The target is an AraC family transcriptional regulator from Streptomyces. Its site combines an exposed strand with neighbouring loops rich in proline and aromatic residues, and the binder is a 65-residue minibinder. All structures are computed, and every statement about binding rests on a prediction of the interface rather than a measurement.

Target sequence: MPTAPGSALIATTARFDAIVVPRMLGVAAMVELDRRAPTPCFFTKDHCALLVLPATGHHAIVDDDIDVHTGPDGWVALPPSHDVRWDTPPWLEGTATPRELLNGWQIRPVLEMAFRMSRSGAR

Starting binder: MTLEELLAEAGRVLSALGGDDLDPSSVVLLPDDMTFEEAKAKAAEKRAEGKDNVVIIPVPKSELN

Structure prediction before any mutation:
Amino acid sequence: MPTAPGSALIATTARFDAIVVPRMLGVAAMVELDRRAPTPCFFTKDHCALLVLPATGHHAIVDDDIDVHTGPDGWVALPPSHDVRWDTPPWLEGTATPRELLNGWQIRPVLEMAFRMSRSGAR
Amino acid sequence: MTLEELLAEAGRVLSALGGDDLDPSSVVLLPDDMTFEEAKAKAAEKRAEGKDNVVIIPVPKSELN
Repeated sequence: MPTAPGSALIATTARFDAIVVPRMLGVAAMVELDRRAPTPCFFTKDHCALLVLPATGHHAIVDDDIDVHTGPDGWVALPPSHDVRWDTPPWLEGTATPRELLNGWQIRPVLEMAFRMSRSGAR
Repeated sequence: MTLEELLAEAGRVLSALGGDDLDPSSVVLLPDDMTFEEAKAKAAEKRAEGKDNVVIIPVPKSELN
């Protein structure tokens, strides 16, 4: 199959993993991460991708709705691809300094909380 | 967005996510009708050259010729 329509910039996942979650759960996770350790993330129409240290994203798979892009054969479409936008870019704001990436182990409890609250937060 | 702006963004992404080794040859322009297998093959060629931090910019064929 061809590349995803509307992709303007595609990167291999050799030097980072992308933890892809449903958009609403990504928003909840991002809010918590911003308080603890701001984590690079971008949003698509239906999903959010959290960027973490390579080969560690699988530790964050706490639900069937989580998909991890990893390894040199993995790919992600990045901003400014169509409908793909950084919420937290991988550099410190106003600089060229890279943000440090968390280990997927550190993302896991944030996602567990977000999924749990989504199911019970309807109350 | 212009190709020039995309190349600048690719450079920023490579610098931020790939560590310190920013290399212009890590940015690959490929036809926008390429298959997933063709893109994987190009990335594998780059890996054989020691470049695993690869960014692909799909471009119209008219811009490649």

In the starting model, Val54 and Ile56 in the binder's second strand form backbone hydrogen bonds with target Thr12 and Ile10. The binder's first helix lies across a largely nonpolar surface that includes target Phe16, Pro80, Pro90 and Trp91, while its second helix meets target Pro72, Asp73 and Trp75. Each design is compared with its parent, the best design up to that point.

## Design 1: T35L and D52P

The loop edits T35L and D52P are predicted to be tolerated, with no gain, so the parent stays. Binder position 35 has little contact with either side chain. Binder Pro52 keeps the aspartate's hydrogen bond to target Thr12 and its contact with Ala14, but loses the salt bridge to target Arg15, which therefore appears dispensable here.

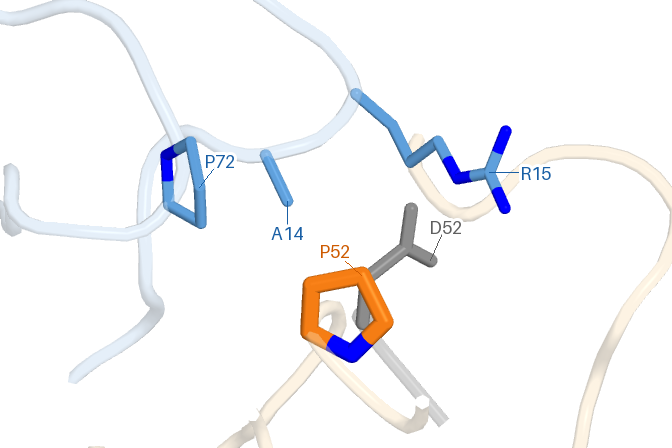
D52P near target Ala14, Arg15 and Pro72, with the old side chain in gray, the new one in orange and target residues in blue. Only one of the repeated predictions is pictured each time, with dashes for its possible hydrogen bonds; the text counts only contacts that most of the models share.

## Design 2: A10R and V54H

With A10R in the first helix and V54H in the second strand, the design ranks far lower and cannot be placed reliably on the target. In the parent, binder Ala10 grazes target Leu9, and binder Val54 pairs with the backbone of target Thr12. Larger, more polar side chains may fit poorly at either position.

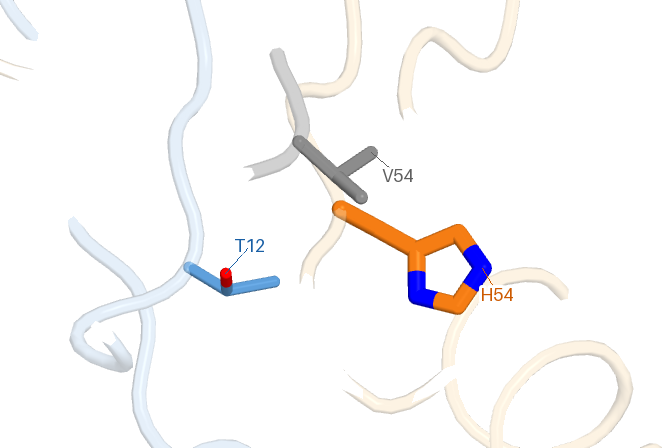
V54H beside target Thr12.

## Design 3: A10L and V55I

A10L and V55I together underperform severely in silico, leaving no trustworthy model of the complex. The parent's Val55 rests against target Leu9 and Ala11, and its Ala10 also borders that leucine. Both replacements are hydrophobic but larger, which suggests crowding, although neither edit is tested alone.

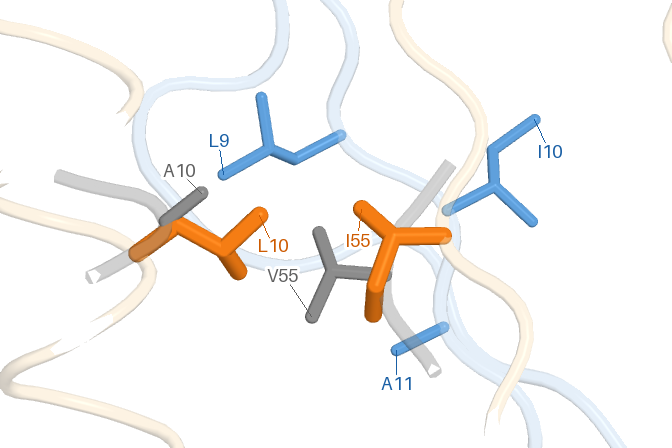
V55I and A10L around target Leu9, Ile10 and Ala11.

## Design 4: L17A and I56V

The combination of L17A and I56V is predicted to be highly damaging, and the binder's placement becomes uncertain. In the parent, helical Leu17 nestles against target Phe16, Leu51 and Pro90, while binder Ile56 pairs with target Ile10 and touches Trp75. Shortening these side chains plausibly leaves one or both hydrophobic patches poorly covered.

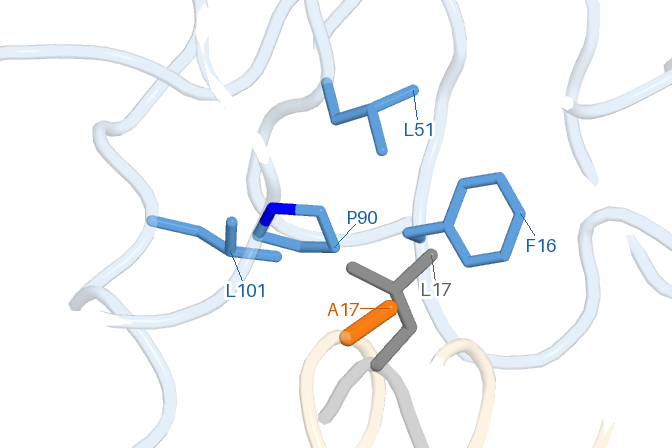
L17A among target Phe16, Leu51, Pro90 and Leu101.

## Design 5: R12Y and L17I

R12Y and L17I, both in the first helix, come out behind in the prediction. The parent's Arg12 lies against target Trp91, but the new complex is too uncertain to show what replaces that contact. Isoleucine may suit the patch around target Phe16 less well than leucine, or the tyrosine may be responsible.

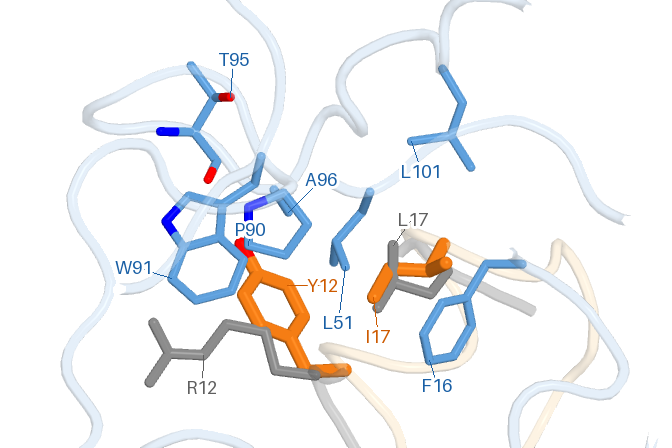
L17I and R12Y with target residues including Phe16, Leu51, Pro90 and Trp91.

## Design 6: P58I

P58I, in the second strand, ranks level with the parent and is not kept. Binder Pro58 touches target Ser7 and Ala8, whereas isoleucine touches target Ala4 and Ala8. Isoleucine also has the amide hydrogen that proline lacks, and a backbone hydrogen bond to Ala8 appears. Contacts elsewhere are both gained and lost, perhaps cancelling any benefit.

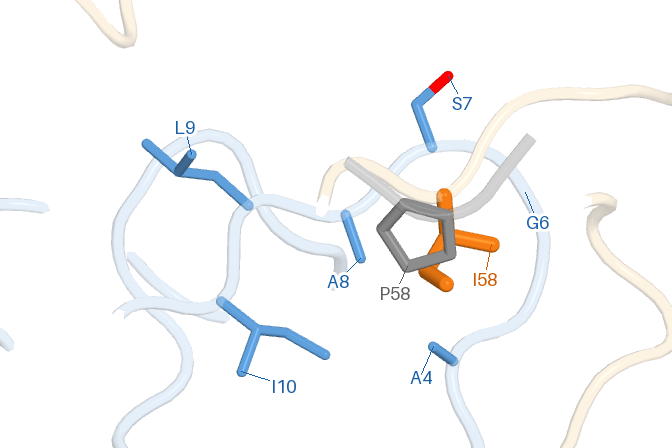
P58I alongside target Ala4 and Gly6 through Ile10.

## Design 7: V13I and D20E

V13I in the first helix and D20E in the following loop outperform the parent in silico, and both are carried forward. Binder Val13 only skims the target, whereas Ile13 sits against target Trp86 and Trp91. Binder Glu20 forms a salt bridge with target Arg15, where Asp20 had no stable contact, although binder Gly18 loses its hydrogen bond to that arginine. Extra reach at either position could explain the gain.

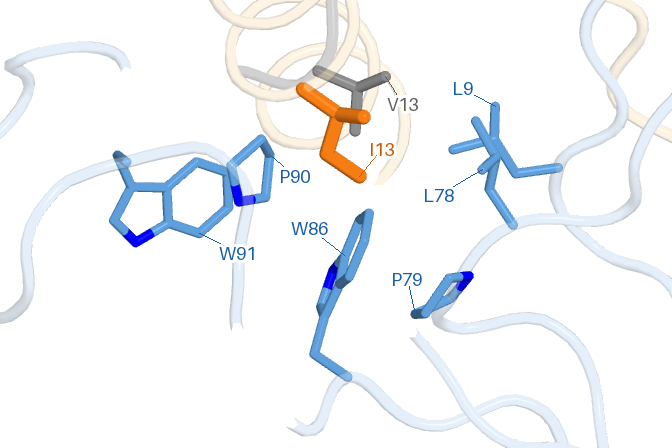
V13I among target residues including Leu9, Leu78, Trp86 and Trp91.

## Design 8: D52E and P58L

With D52E and P58L, the design is about as likely to bind as its parent, by the model, and neither edit is retained. Binder Glu52 keeps the hydrogen bond to target Thr12 but lets go of Ala14 and Arg15. Binder Leu58 adds a backbone hydrogen bond to target Ala8, again without a net benefit.

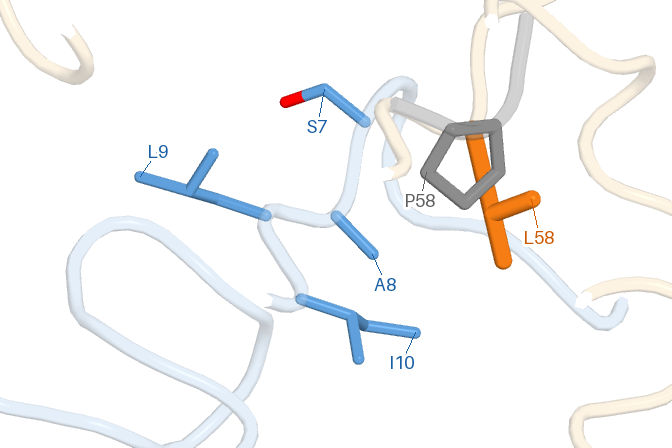
P58L beside target Ser7, Ala8, Leu9 and Ile10.

## Design 9: F36L and N53A

F36L in the second helix and N53A in the loop before the second strand rank lower. Binder position 36 makes no lasting contact in either this design or its parent. Binder Asn53 leans on target Arg15, whereas Ala53 meets target Ala11 as the binder shifts and loses its Glu20 salt bridge. A larger side chain at position 53 may help hold the orientation, though F36L could also contribute.

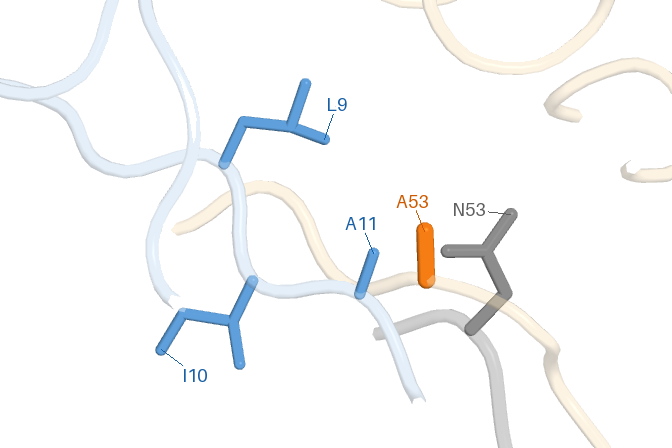
N53A near target Leu9, Ile10 and Ala11, with the parent binder superimposed on the new pose.

## Design 10: E20D and I57S

E20D and I57S come out far behind in the prediction. Binder Asp20 preserves the salt bridge to target Arg15. In the second strand, however, binder Ile57 covers target Leu9, and Ser57 merely brushes target Ala8. Exchanging that hydrophobic side chain for a small polar one is the likelier cause, although it is not isolated.

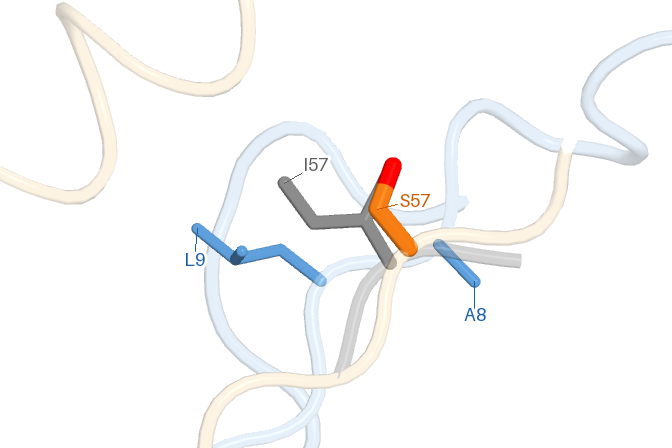
I57S beside target Ala8 and Leu9.

## Design 11: N53H and V55A

N53H with V55A is predicted to be advantageous, and this design becomes the parent. Binder His53 keeps the contact with target Arg15 and extends it to Phe16, a suitable neighbour for its flat ring. Binder Ala55 largely gives up the valine's contact with target Leu9. The binder's Gly18 hydrogen bond returns as its Glu20 salt bridge lapses. The benefit could come from the ring, a less crowded strand, or both.

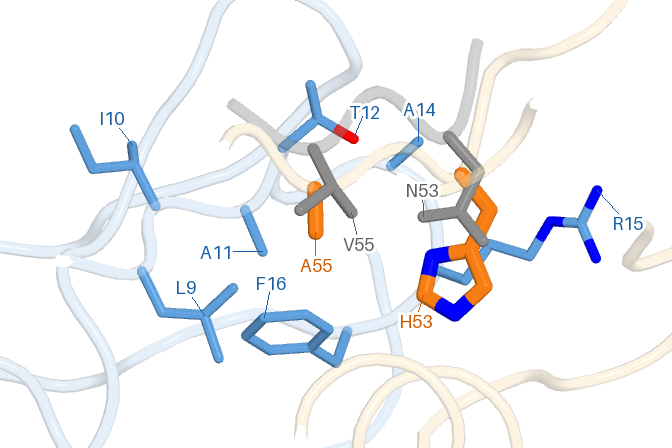
N53H and V55A with target residues including Leu9, Ala11, Arg15 and Phe16.

## Design 12: A55G and P58V

A55G and P58V make binding less likely, by the model. Binder Gly55 touches the target as lightly as alanine does, and binder Val58 trades the proline's packing against target Ala8 for a backbone hydrogen bond. Binder Met1 and Ile57 lose target Pro80 and Leu9, respectively. Glycine may loosen the strand, but an effect of the valine cannot be excluded.

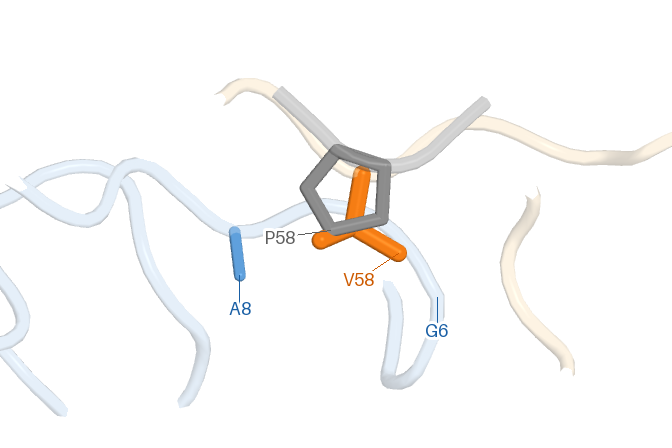
P58V near target Gly6 and Ala8.

## Design 13: R12I and P58S

R12I and P58S come out even in the prediction, leaving the parent in place. Binder Ile12 still rests on target Trp91 but lacks the arginine's hydrogen bond to the backbone of target Thr95. Binder Ser58 gains the backbone bond to target Ala8. Position 12 seems not to require a charge in this setting.

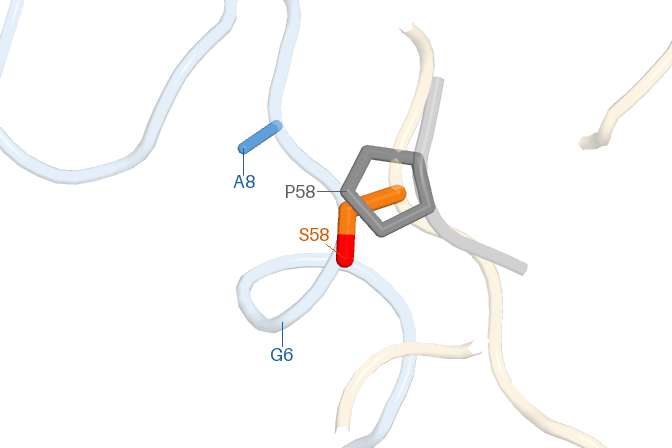
P58S near target Gly6 and Ala8.

## Design 14: A16S and D52E

The design carrying A16S and D52E underperforms in silico. The contacts do not explain why: binder Ser16 still meets target Pro90, and binder Glu52 retains target Thr12, Ala14 and Arg15. Since D52E is tolerated in design 8, suspicion falls on the serine, which is more polar and less helix-forming than alanine.

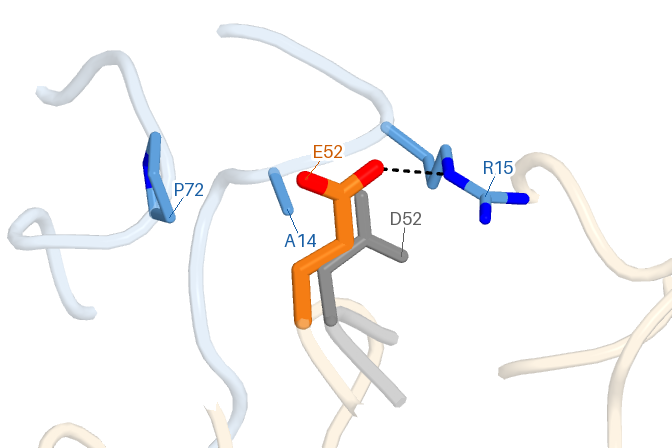
D52E near target Ala14, Arg15 and Pro72.

## Design 15: L14I

L14I, a single edit in the first helix, ranks lower. Binder Leu14 and Ile14 both make only glancing contact with target Ala11, and the isoleucine also grazes target Leu78. Further away, binder Met1 leaves target Pro80. Branching close to the backbone may suit this helical position poorly.

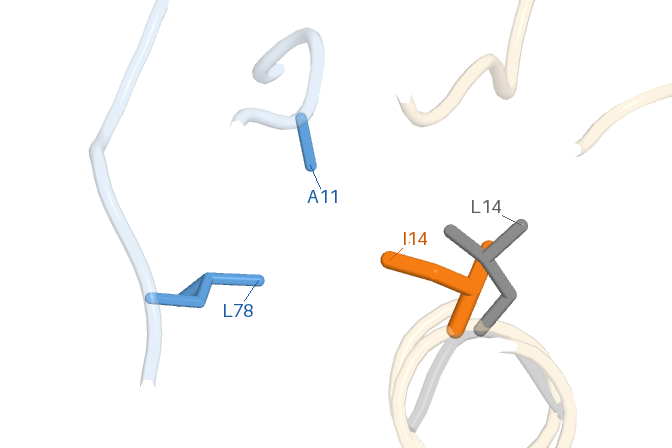
L14I beside target Ala11 and Leu78.

## Design 16: L14M

L14M, at the same position, ranks higher and is kept. Binder Met14 settles against target Ala11, which the parent's leucine scarcely reaches. Binder Leu6 and Ile13 gain target Ala8 and Leu9, respectively, and the binder's Glu20 salt bridge returns, though its Ile57 loses target Leu9. The flexible, unbranched side chain may let the helix seat more closely.

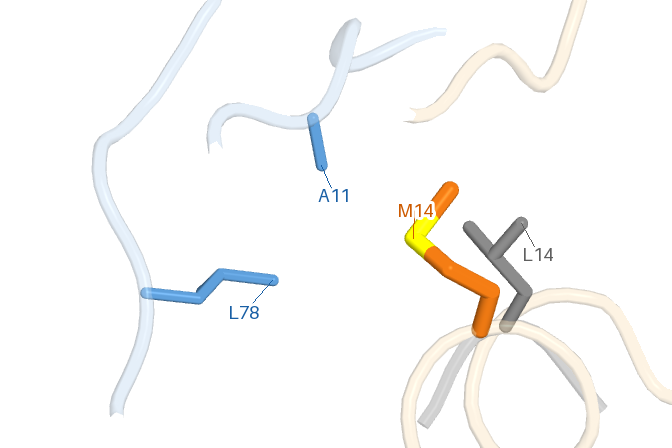
L14M beside target Ala11 and Leu78.

## The final design and the target's preferences

Design 16 is the best overall and ranks far above the starting binder in the prediction. It carries V13I, L14M, D20E, N53H and V55A.

Final binder: MTLEELLAEAGRIMSALGGEDLDPSSVVLLPDDMTFEEAKAKAAEKRAEGKDHVAIIPVPKSELN

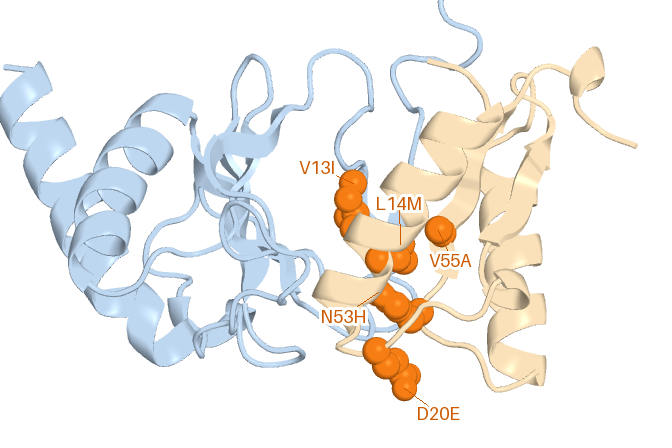
The final complex, with the target in pale blue, the binder in pale orange and side chains that differ from the start as orange spheres.

The predictions favor a binder that pairs a strand with the target's strand and covers the adjoining nonpolar surface with a helix. Binder Val54 and Ile56 supply the backbone pairing with target Thr12 and Ile10. On the helix, the favored set is isoleucine at 13 against target Trp86 and Trp91, unbranched methionine at 14 against target Ala11, and leucine at 17 against target Phe16, Leu51 and Pro90. Near target Arg15, the best design has a histidine ring at binder position 53 and acidic residues at 20 and 52, although their salt bridges do not consistently track the ranking. Among the retained edits, only L14M is shown to help on its own.

The predictions also favor keeping alanine at binder positions 10, 16 and 55 and a hydrophobic residue at 57. They disfavor isoleucine at 14 and, on the less certain evidence of paired edits, added bulk at 10 or 55, glycine at 55, histidine at 54, replacement of Leu17, and shorter side chains at 53 or 56. Binder positions 52 and 58 accept several substitutions, but an extra backbone hydrogen bond to target Ala8 brings no predicted advantage.